# Reading a nanobody interface on a DUF2922 domain, one substitution at a time

The target is a DUF2922 domain-containing protein from the bacterium Bhargavaea ginsengi, and the binder is a nanobody, a single antibody domain that makes most of its contacts through three loops called CDRs. Structures and outcomes alike are computed, not measured: each effect comes from comparing how a structure prediction model scores the interface with and without a change. Whether any of these designs really binds is unknown.

Target sequence: MNQTLELVFKTAGGKRMTLTVDKPREGLTEAEVRQAMDEVIASGVFGTDGHPAESAEAARIVSRGVTDIITA

Starting design: QVQLQESGGGLEQPGGSLRLSCATSGVDDDINSIGWYRQAPGKQRELVATFLTGDMIAYADFVEGRFTISRDNAKNTVYLQMNGLRPEDTAVYYCHAFIRDRRTGEKGNYWGQGTQVTVSS

Here is the predicted structure of the unmutated complex.
């Protein structure tokens, strides 16, 4: 399964910043995700364009599926 | 007295590989995040790869699957395996840890001194 978890933040400069978590653990809870995002914000070292992440906007699982219509 | 010591930088050709190491010491609490940042001359320091709380691993988009972060808890060491090196990867690479003191809740950011990675054009 090709899954990623996107952690989306708003920055102090009014832009968005996304951290991409590779192959998120099965059974990852909302509480665990919220905790990680809060820690990203609390550290102050994650950001874009010199503006640190200020608040959590969204967290989502992204999956890519492929169904071949033509096979060799 | 949390200390982070990077090693493994050097000069490489495009397409080459390096493995960076970050040895940690003086840590009595669980590390909340630990990973790698880089800073090229004239640019802002930027995330490369990091462990987050909950055993999550995040990578910057520019990594494009070329770098892998890992750790050996028995050696208190975090690694960055860098493959497919490009000239734009040239930078000083820093280890960073975020640690919350479990007794006080006080937050600390800790940085190593950096290790130079140079990829010739």
């Amino acid at each position: 399964m090709n899954q990623t978890l996107e952690l989306v933040f708003k920055t102090a400069g009014g832009k968005r910043m996304t951290l991409t978590v590779d192959k998120p653990r099965e059974g990852l809870t909302e509480a665990e995700v919220r905790q990680a995002m809060d820690e990203v914000i609390a550290s102050g070292v994650f950001g874009t364009d010199g503006h640190p992440a200020e608040s959590a906007e969204a967290a989502r699982i992204v999956s890519r599926g492929v169904t071949d219509i033509i096979t060799a | 007295q949390v200390q982070l010591q990077e090693s493994g930088g050097g000069l490489e050709q495009p397409g080459g590989s390096l493995r960076l190491s970050c040895a940690t010491s003086g840590v009595d609490d669980d590390i909340n995040s630990i990973g790698w940042y880089r800073q090229a001359p004239g640019k802002q320091r930027e995330l490369v790869a990091t462990f987050l709380t909950g055993d999550m691993i995040a990578y910057a988009d520019f990594v494009e699957g070329r770098f892998t972060i890992s750790r050996d808890n028995a050696k208190n060491t975090v690694y960055l395996q860098m493959n497919g090196l490009r000239p734009e990867d040239t930078a000083v690479y820093y280890c960073h840890a975020f640690i919350r003191d479990r007794r006080t809740g006080e937050k600390g950011n800790y940085w190593g001194q950096g290790t130079q990675v140079t990829v010739s054009s």

Residues are numbered sequentially along each chain, so the nanobody positions do not follow an antibody numbering scheme.

The starting design sits over a target helix and the loop that follows it, with one edge reaching a neighboring strand. In the middle of the helix is the target's Glu39, an acidic residue that meets the binder's Asn32 (CDR1) and Phe98 (CDR3) and forms a salt bridge with its Arg100 (CDR3). Phe98 also covers the target's Ala42 and Ser43. Further along, the target's Val45 and Phe46 offer a greasy patch to the binder's Leu47, Thr50, Leu52, His96 and Trp111. On the other side, the binder's Met56 (CDR2) settles among the target's Val21, Leu28, Val33 and Ala36, while Ile57 pairs backbone to backbone with the target's Asp22. Finally, the binder's Asn109 (CDR3) hydrogen-bonds to the backbone of the target's Ser43.

This is the first working design. Each round changes one or two residues in whichever working design is current.

## 1. Thr53→Ser

Thr53 lies in CDR2, where it rests against the target's Gln35 and Ala36 on the helix. The substitution to serine removes one methyl group and keeps the hydroxyl. It is predicted to leave the stability of the complex about where it was, so the working design keeps Thr53. Ser53 still touches Ala36 and gains a hydrogen bond to Glu39, but the contact with Gln35 goes, as does the salt bridge between the binder's Arg100 and Glu39. These gains and losses may roughly cancel.

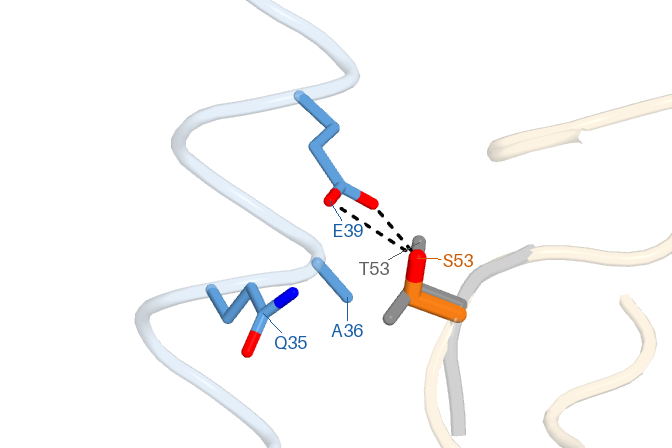
Close-up of Thr53→Ser, with the old side chain in gray, the new one in orange and the target's Gln35, Ala36 and Glu39 in blue. Throughout, dashed lines are the polar contacts of just the one model drawn; only those that persist from model to model count as bonds in the text.

## 2. Leu52→Trp / Phe98→Val

Two positions change together. Leu52, in CDR2, packs against the target's Val40 and Phe46; Phe98, in CDR3, covers Glu39, Ala42 and Ser43. One side chain grows and the other shrinks. The pair is predicted to destabilize the complex strongly, and the working design is unchanged. Neither new residue is placed with any confidence, so there are no reliable new contacts to read. A plausible reason is a poorer fit on the greasy surface, but the round cannot say which substitution did the damage.

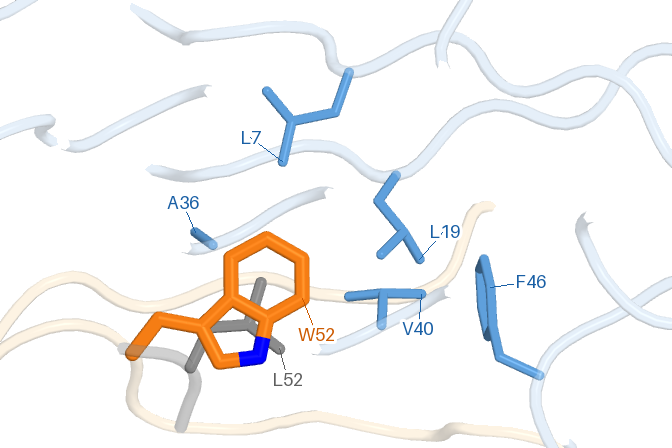
Close-up of Leu52→Trp with the target's Leu7, Leu19, Ala36, Val40 and Phe46.

## 3. Asn32→Leu / Gly108→Thr

Asn32, in CDR1, leans on the target's Glu39. Gly108, in CDR3, has no lasting contact with the target. With both replaced, the complex is predicted to be more stable, and the double substitution is carried forward. Leu32 still lies against Glu39, and Thr108, like the glycine, touches nothing steadily. The salt bridge to Glu39 changes hands: the binder's Lys107 now makes it instead of Arg100. Thr53 also gives up its packing on Ala36. The contacts do not show which of the two substitutions helped, or whether both were needed.

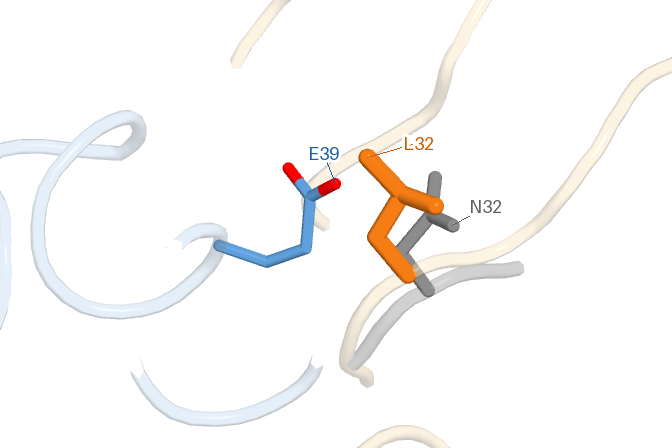
Close-up of Asn32→Leu beside the target's Glu39.

## 4. Thr53→Tyr

Position 53 returns, this time with a large aromatic side chain. In the current working design, Thr53 hydrogen-bonds to the backbone of the target's Ala36. Tyrosine in its place is predicted to stabilize the complex, and it joins the working design. Tyr53 gives up that hydrogen bond and spreads over Gln35 and Ala36, while Leu52 loses its touch on Val40. The likely gain is surface: a tyrosine can cover more of the helix than a threonine or a serine.

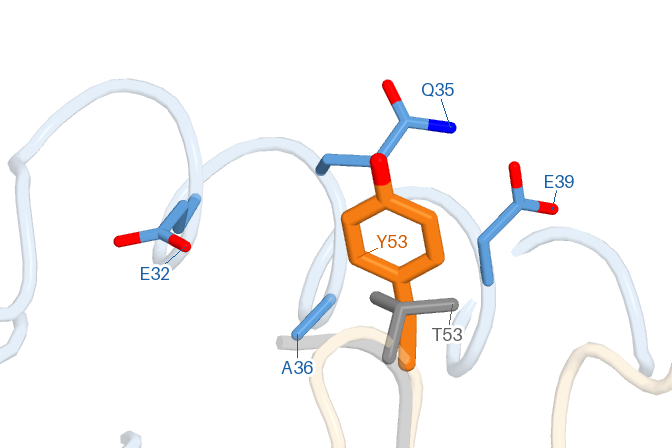
Close-up of Thr53→Tyr over the target's Glu32, Gln35, Ala36 and Glu39.

## 5. Tyr59→Gln

Tyr59 sits at the far end of CDR2 and packs on the target's Asp22, at the strand edge. Glutamine is polar and has no ring. The predicted stability barely moves, and Tyr59 stays. Gln59 forms a backbone-to-backbone hydrogen bond with the target's Thr20, while Ile57 loses its own backbone pairing with Asp22 and Met56 lets go of Ala36. One pairing seems to stand in for the other, which may be why the change costs so little.

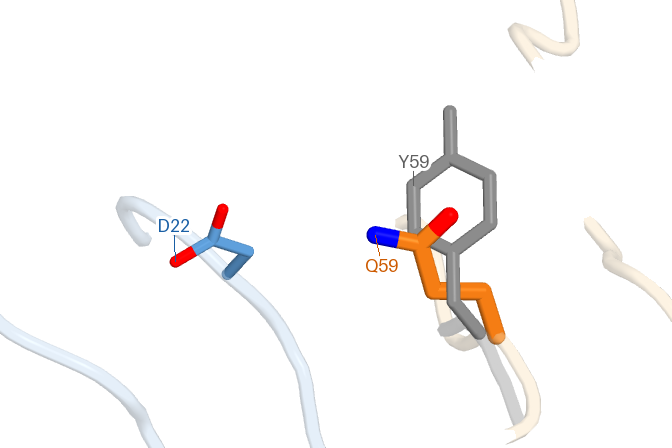
Close-up of Tyr59→Gln near the target's Asp22.

## 6. Phe98→Asn / Lys107→Tyr

Both residues belong to CDR3. Phe98 packs on the target's Ala42 and Ser43, and Lys107 holds the salt bridge with Glu39. The substitutions swap an aromatic ring for a small polar group, and a positive charge for a neutral ring. Together they are predicted to cause a large loss of stability, and neither is kept. Asn98 hardly reaches Ser43, and Tyr107 finds no steady partner. Elsewhere, Tyr37 loses its hydrogen bond to the backbone of Val45, and Leu52 its packing on Phe46. Lost hydrophobic cover and lost charge pairing are both reasonable explanations, and the round does not separate them.

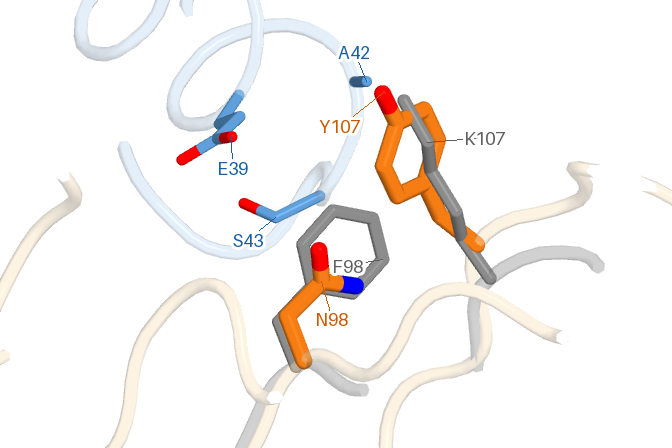
Close-up of Phe98→Asn and Lys107→Tyr with the target's Glu39, Ala42 and Ser43.

## 7. Asn109→Tyr

Asn109, near the end of CDR3, uses its side chain to hydrogen-bond to the backbone of the target's Ser43. Tyrosine is much bulkier. On its own, this substitution is predicted to destabilize the complex severely, so Asn109 remains. Tyr109 packs on Val45 but no longer bonds to Ser43. The disturbance spreads: Leu52 shifts from Phe46 to Val40, and Ile57 loses its backbone pairing with Asp22. Tyrosine is probably too large for this spot.

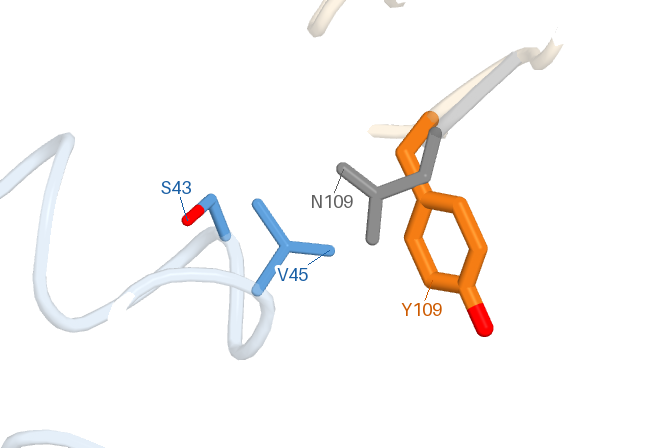
Close-up of Asn109→Tyr with the target's Ser43 and Val45.

## 8. Ser33→Ile

Ser33, in CDR1, comes only marginally close to the target's Phe46. Isoleucine is larger and wholly hydrophobic. The substitution is predicted to stabilize the complex and becomes part of the working design. Ile33 now packs on Glu39, Val40 and Phe46, at the price of a hydrogen bond from the binder's Gln44 to the backbone of the target's Gly50. Filling a greasy neighborhood with a greasy side chain is the likely source of the gain.

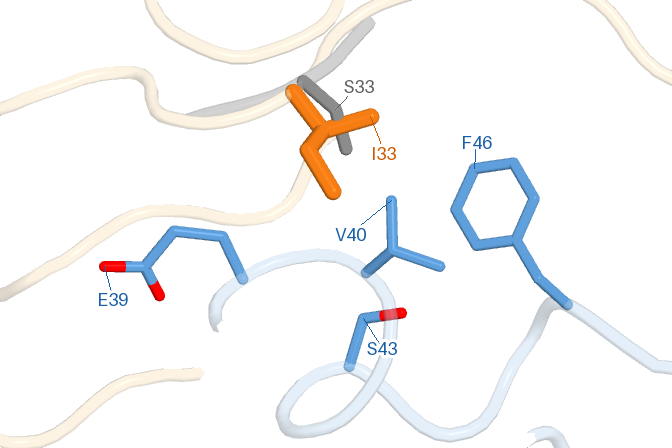
Close-up of Ser33→Ile among the target's Glu39, Val40, Ser43 and Phe46.

## 9. Ile33→Thr / Tyr53→Trp

This round revisits two positions in the working design. Ile33 packs on the target's Glu39, Val40 and Phe46; Tyr53 packs on Gln35 and Ala36 and hydrogen-bonds to Gln35. The combination is predicted to destabilize the complex, and the working design keeps both of its residues. Thr33 reaches only Phe46. Trp53 still covers Gln35 and Ala36 and adds Glu32, but the hydrogen bond is gone, and Met56 and Tyr59 lose their contacts with Ala36 and Asp22. The smaller, more polar Thr33 may account for part of the loss, though tryptophan's share remains unknown.

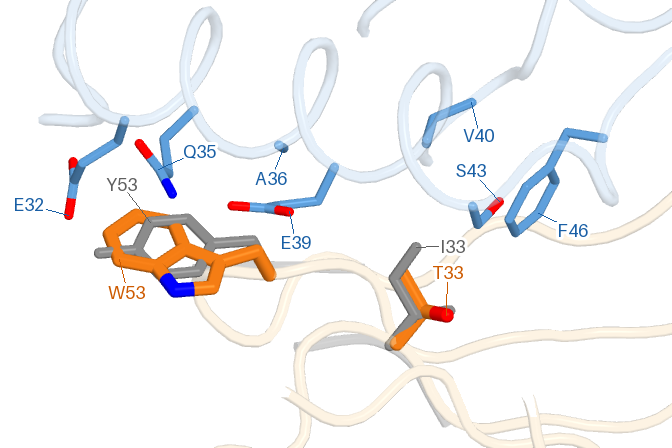
Close-up of Ile33→Thr and Tyr53→Trp with the target's Glu32, Gln35, Ala36, Glu39, Val40, Ser43 and Phe46.

## 10. Arg100→Phe

Arg100, in CDR3, held the salt bridge to Glu39 in the starting design. In the current one it has no steady contact, since Lys107 has that role. Phenylalanine removes the charge and adds a ring. The predicted stability is essentially the same, and Arg100 is retained. Phe100 finds no lasting contact either, which fits a position that now contributes little.

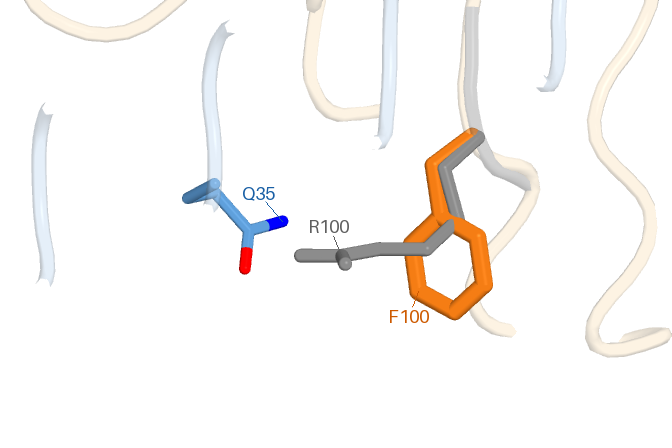
Close-up of Arg100→Phe near the target's Gln35.

## 11. Tyr59→Leu

Tyr59 again packs on the target's Asp22, and this time a leucine replaces it. The complex is predicted to be neither more nor less stable to any real extent, so the tyrosine stays. Leu59 keeps the contact with Asp22 and adds a backbone-to-backbone hydrogen bond with Thr20. As with glutamine, the edge of the interface appears to tolerate a different side chain here.

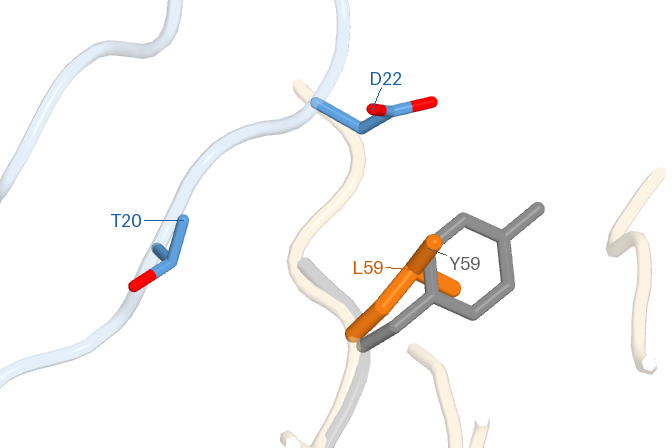
Close-up of Tyr59→Leu with the target's Thr20 and Asp22.

## 12. Asn109→Arg

Asn109 still hydrogen-bonds to the backbone of the target's Ser43. Arginine can also form hydrogen bonds, but it is longer and positively charged. The substitution is predicted to destabilize the complex, and it is dropped. Arg109 preserves the bond to Ser43's backbone and even packs on that residue, while Tyr37 gains a contact with Val45. The contact list therefore does not explain the loss; the extra bulk is one possible cause.

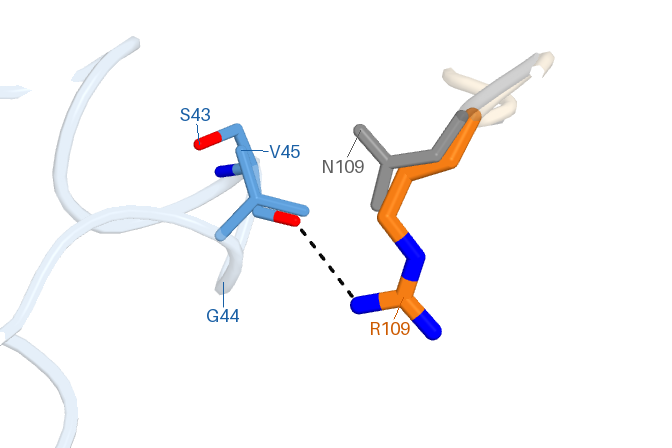
Close-up of Asn109→Arg with the target's Ser43, Gly44 and Val45.

## 13. Tyr53→Met / Gly54→Phe

These neighbors share CDR2. Tyr53 packs on the target's Gln35 and Ala36 and hydrogen-bonds to Gln35, while Gly54 only grazes Arg25. The double substitution is predicted to make no meaningful difference to stability, and the working design stands. Met53 covers Gln35, Ala36 and Glu39, and Phe54 packs on Glu32 and Gln35. Lys107 also packs on Glu39. The aromatic surface lost at 53 may be made up by the new ring at 54, but neither change was tried alone.

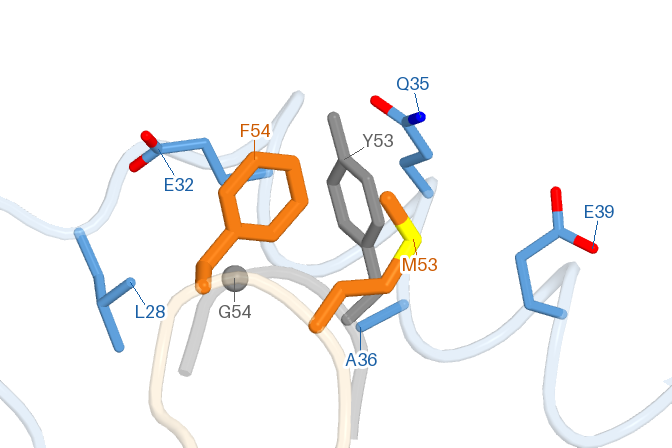
Close-up of Tyr53→Met and Gly54→Phe with the target's Leu28, Glu32, Gln35, Ala36 and Glu39.

## 14. Thr50→Ile

Thr50, at the start of CDR2, packs on the target's Phe46. Isoleucine is more hydrophobic and slightly larger. It is nonetheless predicted to destabilize the complex, and Thr50 is kept. Ile50 still packs on Phe46, and Tyr37 joins it there, while Met56 loses Ala36. That single lost contact is thin evidence, so the cause stays open.

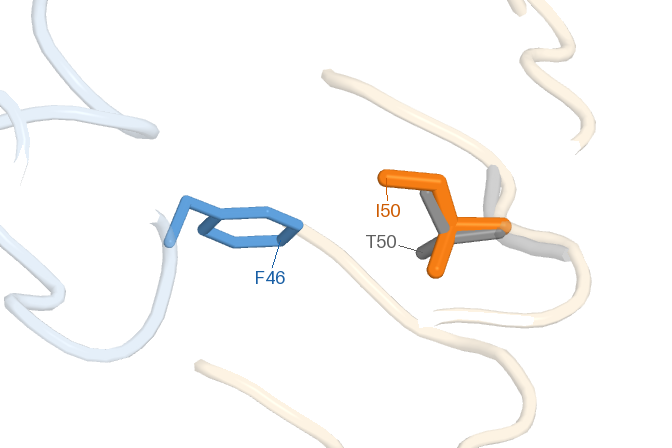
Close-up of Thr50→Ile against the target's Phe46.

## 15. Asn109→His

Histidine is another side chain able to hydrogen-bond, with a ring larger than asparagine's amide. Asn109 contacts the target through its bond to the backbone of Ser43. The change is predicted to make the complex less stable, and asparagine holds its place. His109 keeps the bond and packs on Ser43 and Val45, but its neighbors pay: Ile33 loses Val40, Tyr37 its hydrogen bond to the backbone of Val45, and His96 its packing on Val45. The larger side chain probably crowds them.

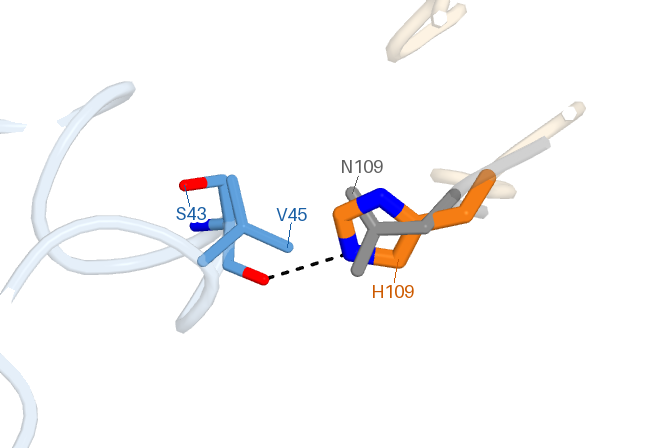
Close-up of Asn109→His with the target's Ser43 and Val45.

## 16. Leu32→Asn

This substitution restores the starting residue in CDR1 while leaving Thr108 in place. Leu32 packs on the target's Glu39. The predicted stability is about equal, and the working design retains leucine. Asn32 packs on Glu39 and hydrogen-bonds to it as well; Tyr53 also picks up Glu32, and Asn109 picks up Val45. A polar bond seems able to replace leucine's hydrophobic contact. The result also leaves it uncertain how much Leu32 contributed to the gain in round 3.

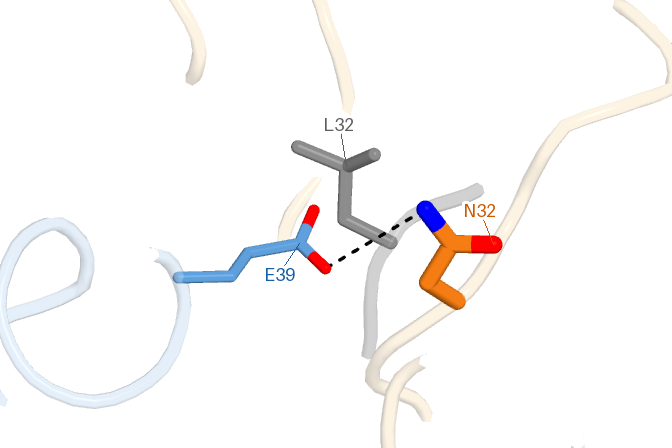
Close-up of Leu32→Asn beside the target's Glu39.

## 17. Ile57→Val

Ile57, in CDR2, meets the target through its backbone, paired with the backbone of Asp22. Valine is one carbon smaller. No real shift in stability is predicted, and Ile57 stays. Val57 makes the same backbone pairing, as one might expect when the side chain is not the part in contact.

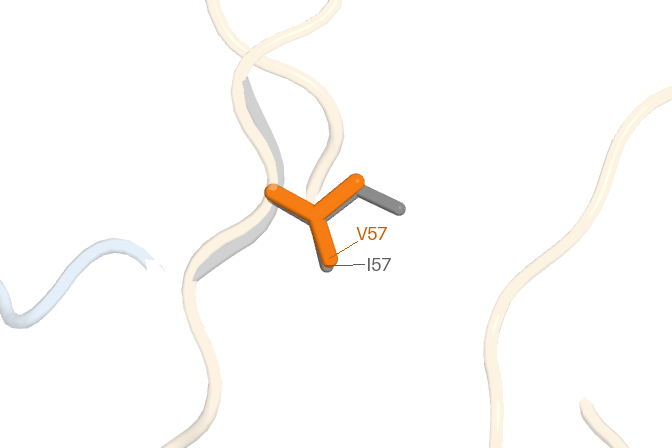
Close-up of Ile57→Val, with no target residue close enough to be drawn.

## 18. Phe98→Tyr

Phe98 packs on the target's Glu39, Ala42 and Ser43. Tyrosine keeps the ring and adds a hydroxyl. The complex is predicted to be about as stable as before, so phenylalanine is kept. Tyr98 still covers Ala42 and Ser43 and hydrogen-bonds to the backbone of Ala42, but drops Glu39. Keeping the aromatic ring is probably what matters most, with the new bond offsetting the lost contact.

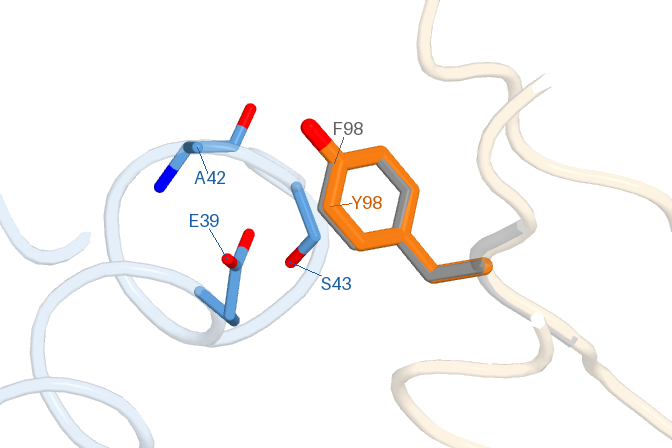
Close-up of Phe98→Tyr with the target's Glu39, Ala42 and Ser43.

## The design that remains

The best design overall is the working design left by round 8. It differs from the start by Asn32→Leu, Ser33→Ile, Thr53→Tyr and Gly108→Thr, and it is predicted to form a far more stable complex, with a confidently modelled interface.

Final design: QVQLQESGGGLEQPGGSLRLSCATSGVDDDILIIGWYRQAPGKQRELVATFLYGDMIAYADFVEGRFTISRDNAKNTVYLQMNGLRPEDTAVYYCHAFIRDRRTGEKTNYWGQGTQVTVSS

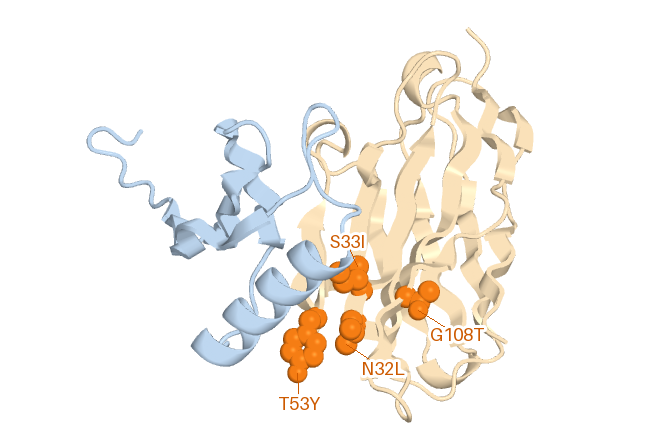
The whole final complex, with the target in pale blue, the binder in pale orange and the side chains that differ from the start as orange spheres.

## What this target wants from a binder

The predictions favor a binder that covers the helix and the Val45–Phe46 loop with well-fitted, mostly hydrophobic side chains, and adds a few polar contacts at fixed points.

In CDR1, they favor a hydrophobic residue at 33, where isoleucine reaches the target's Glu39, Val40 and Phe46. Position 32 accepts leucine or asparagine beside Glu39.

In CDR2, position 53 rewards a broad side chain over Gln35 and Ala36: tyrosine improves on threonine, while serine merely equals it. Methionine was tolerated only alongside Phe54, and tryptophan was tried only with the loss of Ile33. Thr50 is better left alone, even though isoleucine looks suited to Phe46. Leu52 is worth keeping, with the caution that its replacement was tested only in a pair. Positions 57 and 59, at the strand edge, are more forgiving.

In CDR3, position 98 calls for an aromatic ring, and phenylalanine and tyrosine serve equally. The versions with valine or asparagine there fared much worse, but each carried a second substitution. Asn109 gives the clearest warning: tyrosine, arginine and histidine were each tried alone, and each is predicted to weaken the complex, even when the bond to Ser43's backbone survives. Something compact is favored there. A positive charge facing Glu39 also looks useful. Lys107 supplies it in the final design, leaving Arg100 free to change, although the value of Lys107 was never tested by itself.

The things to avoid, then, are bulk at 109, loss of the ring at 98, and the assumption that more contacts or more grease must help. Met56, Leu47, His96 and Trp111 also line the final interface, but they were never varied, so their importance is inferred from position alone.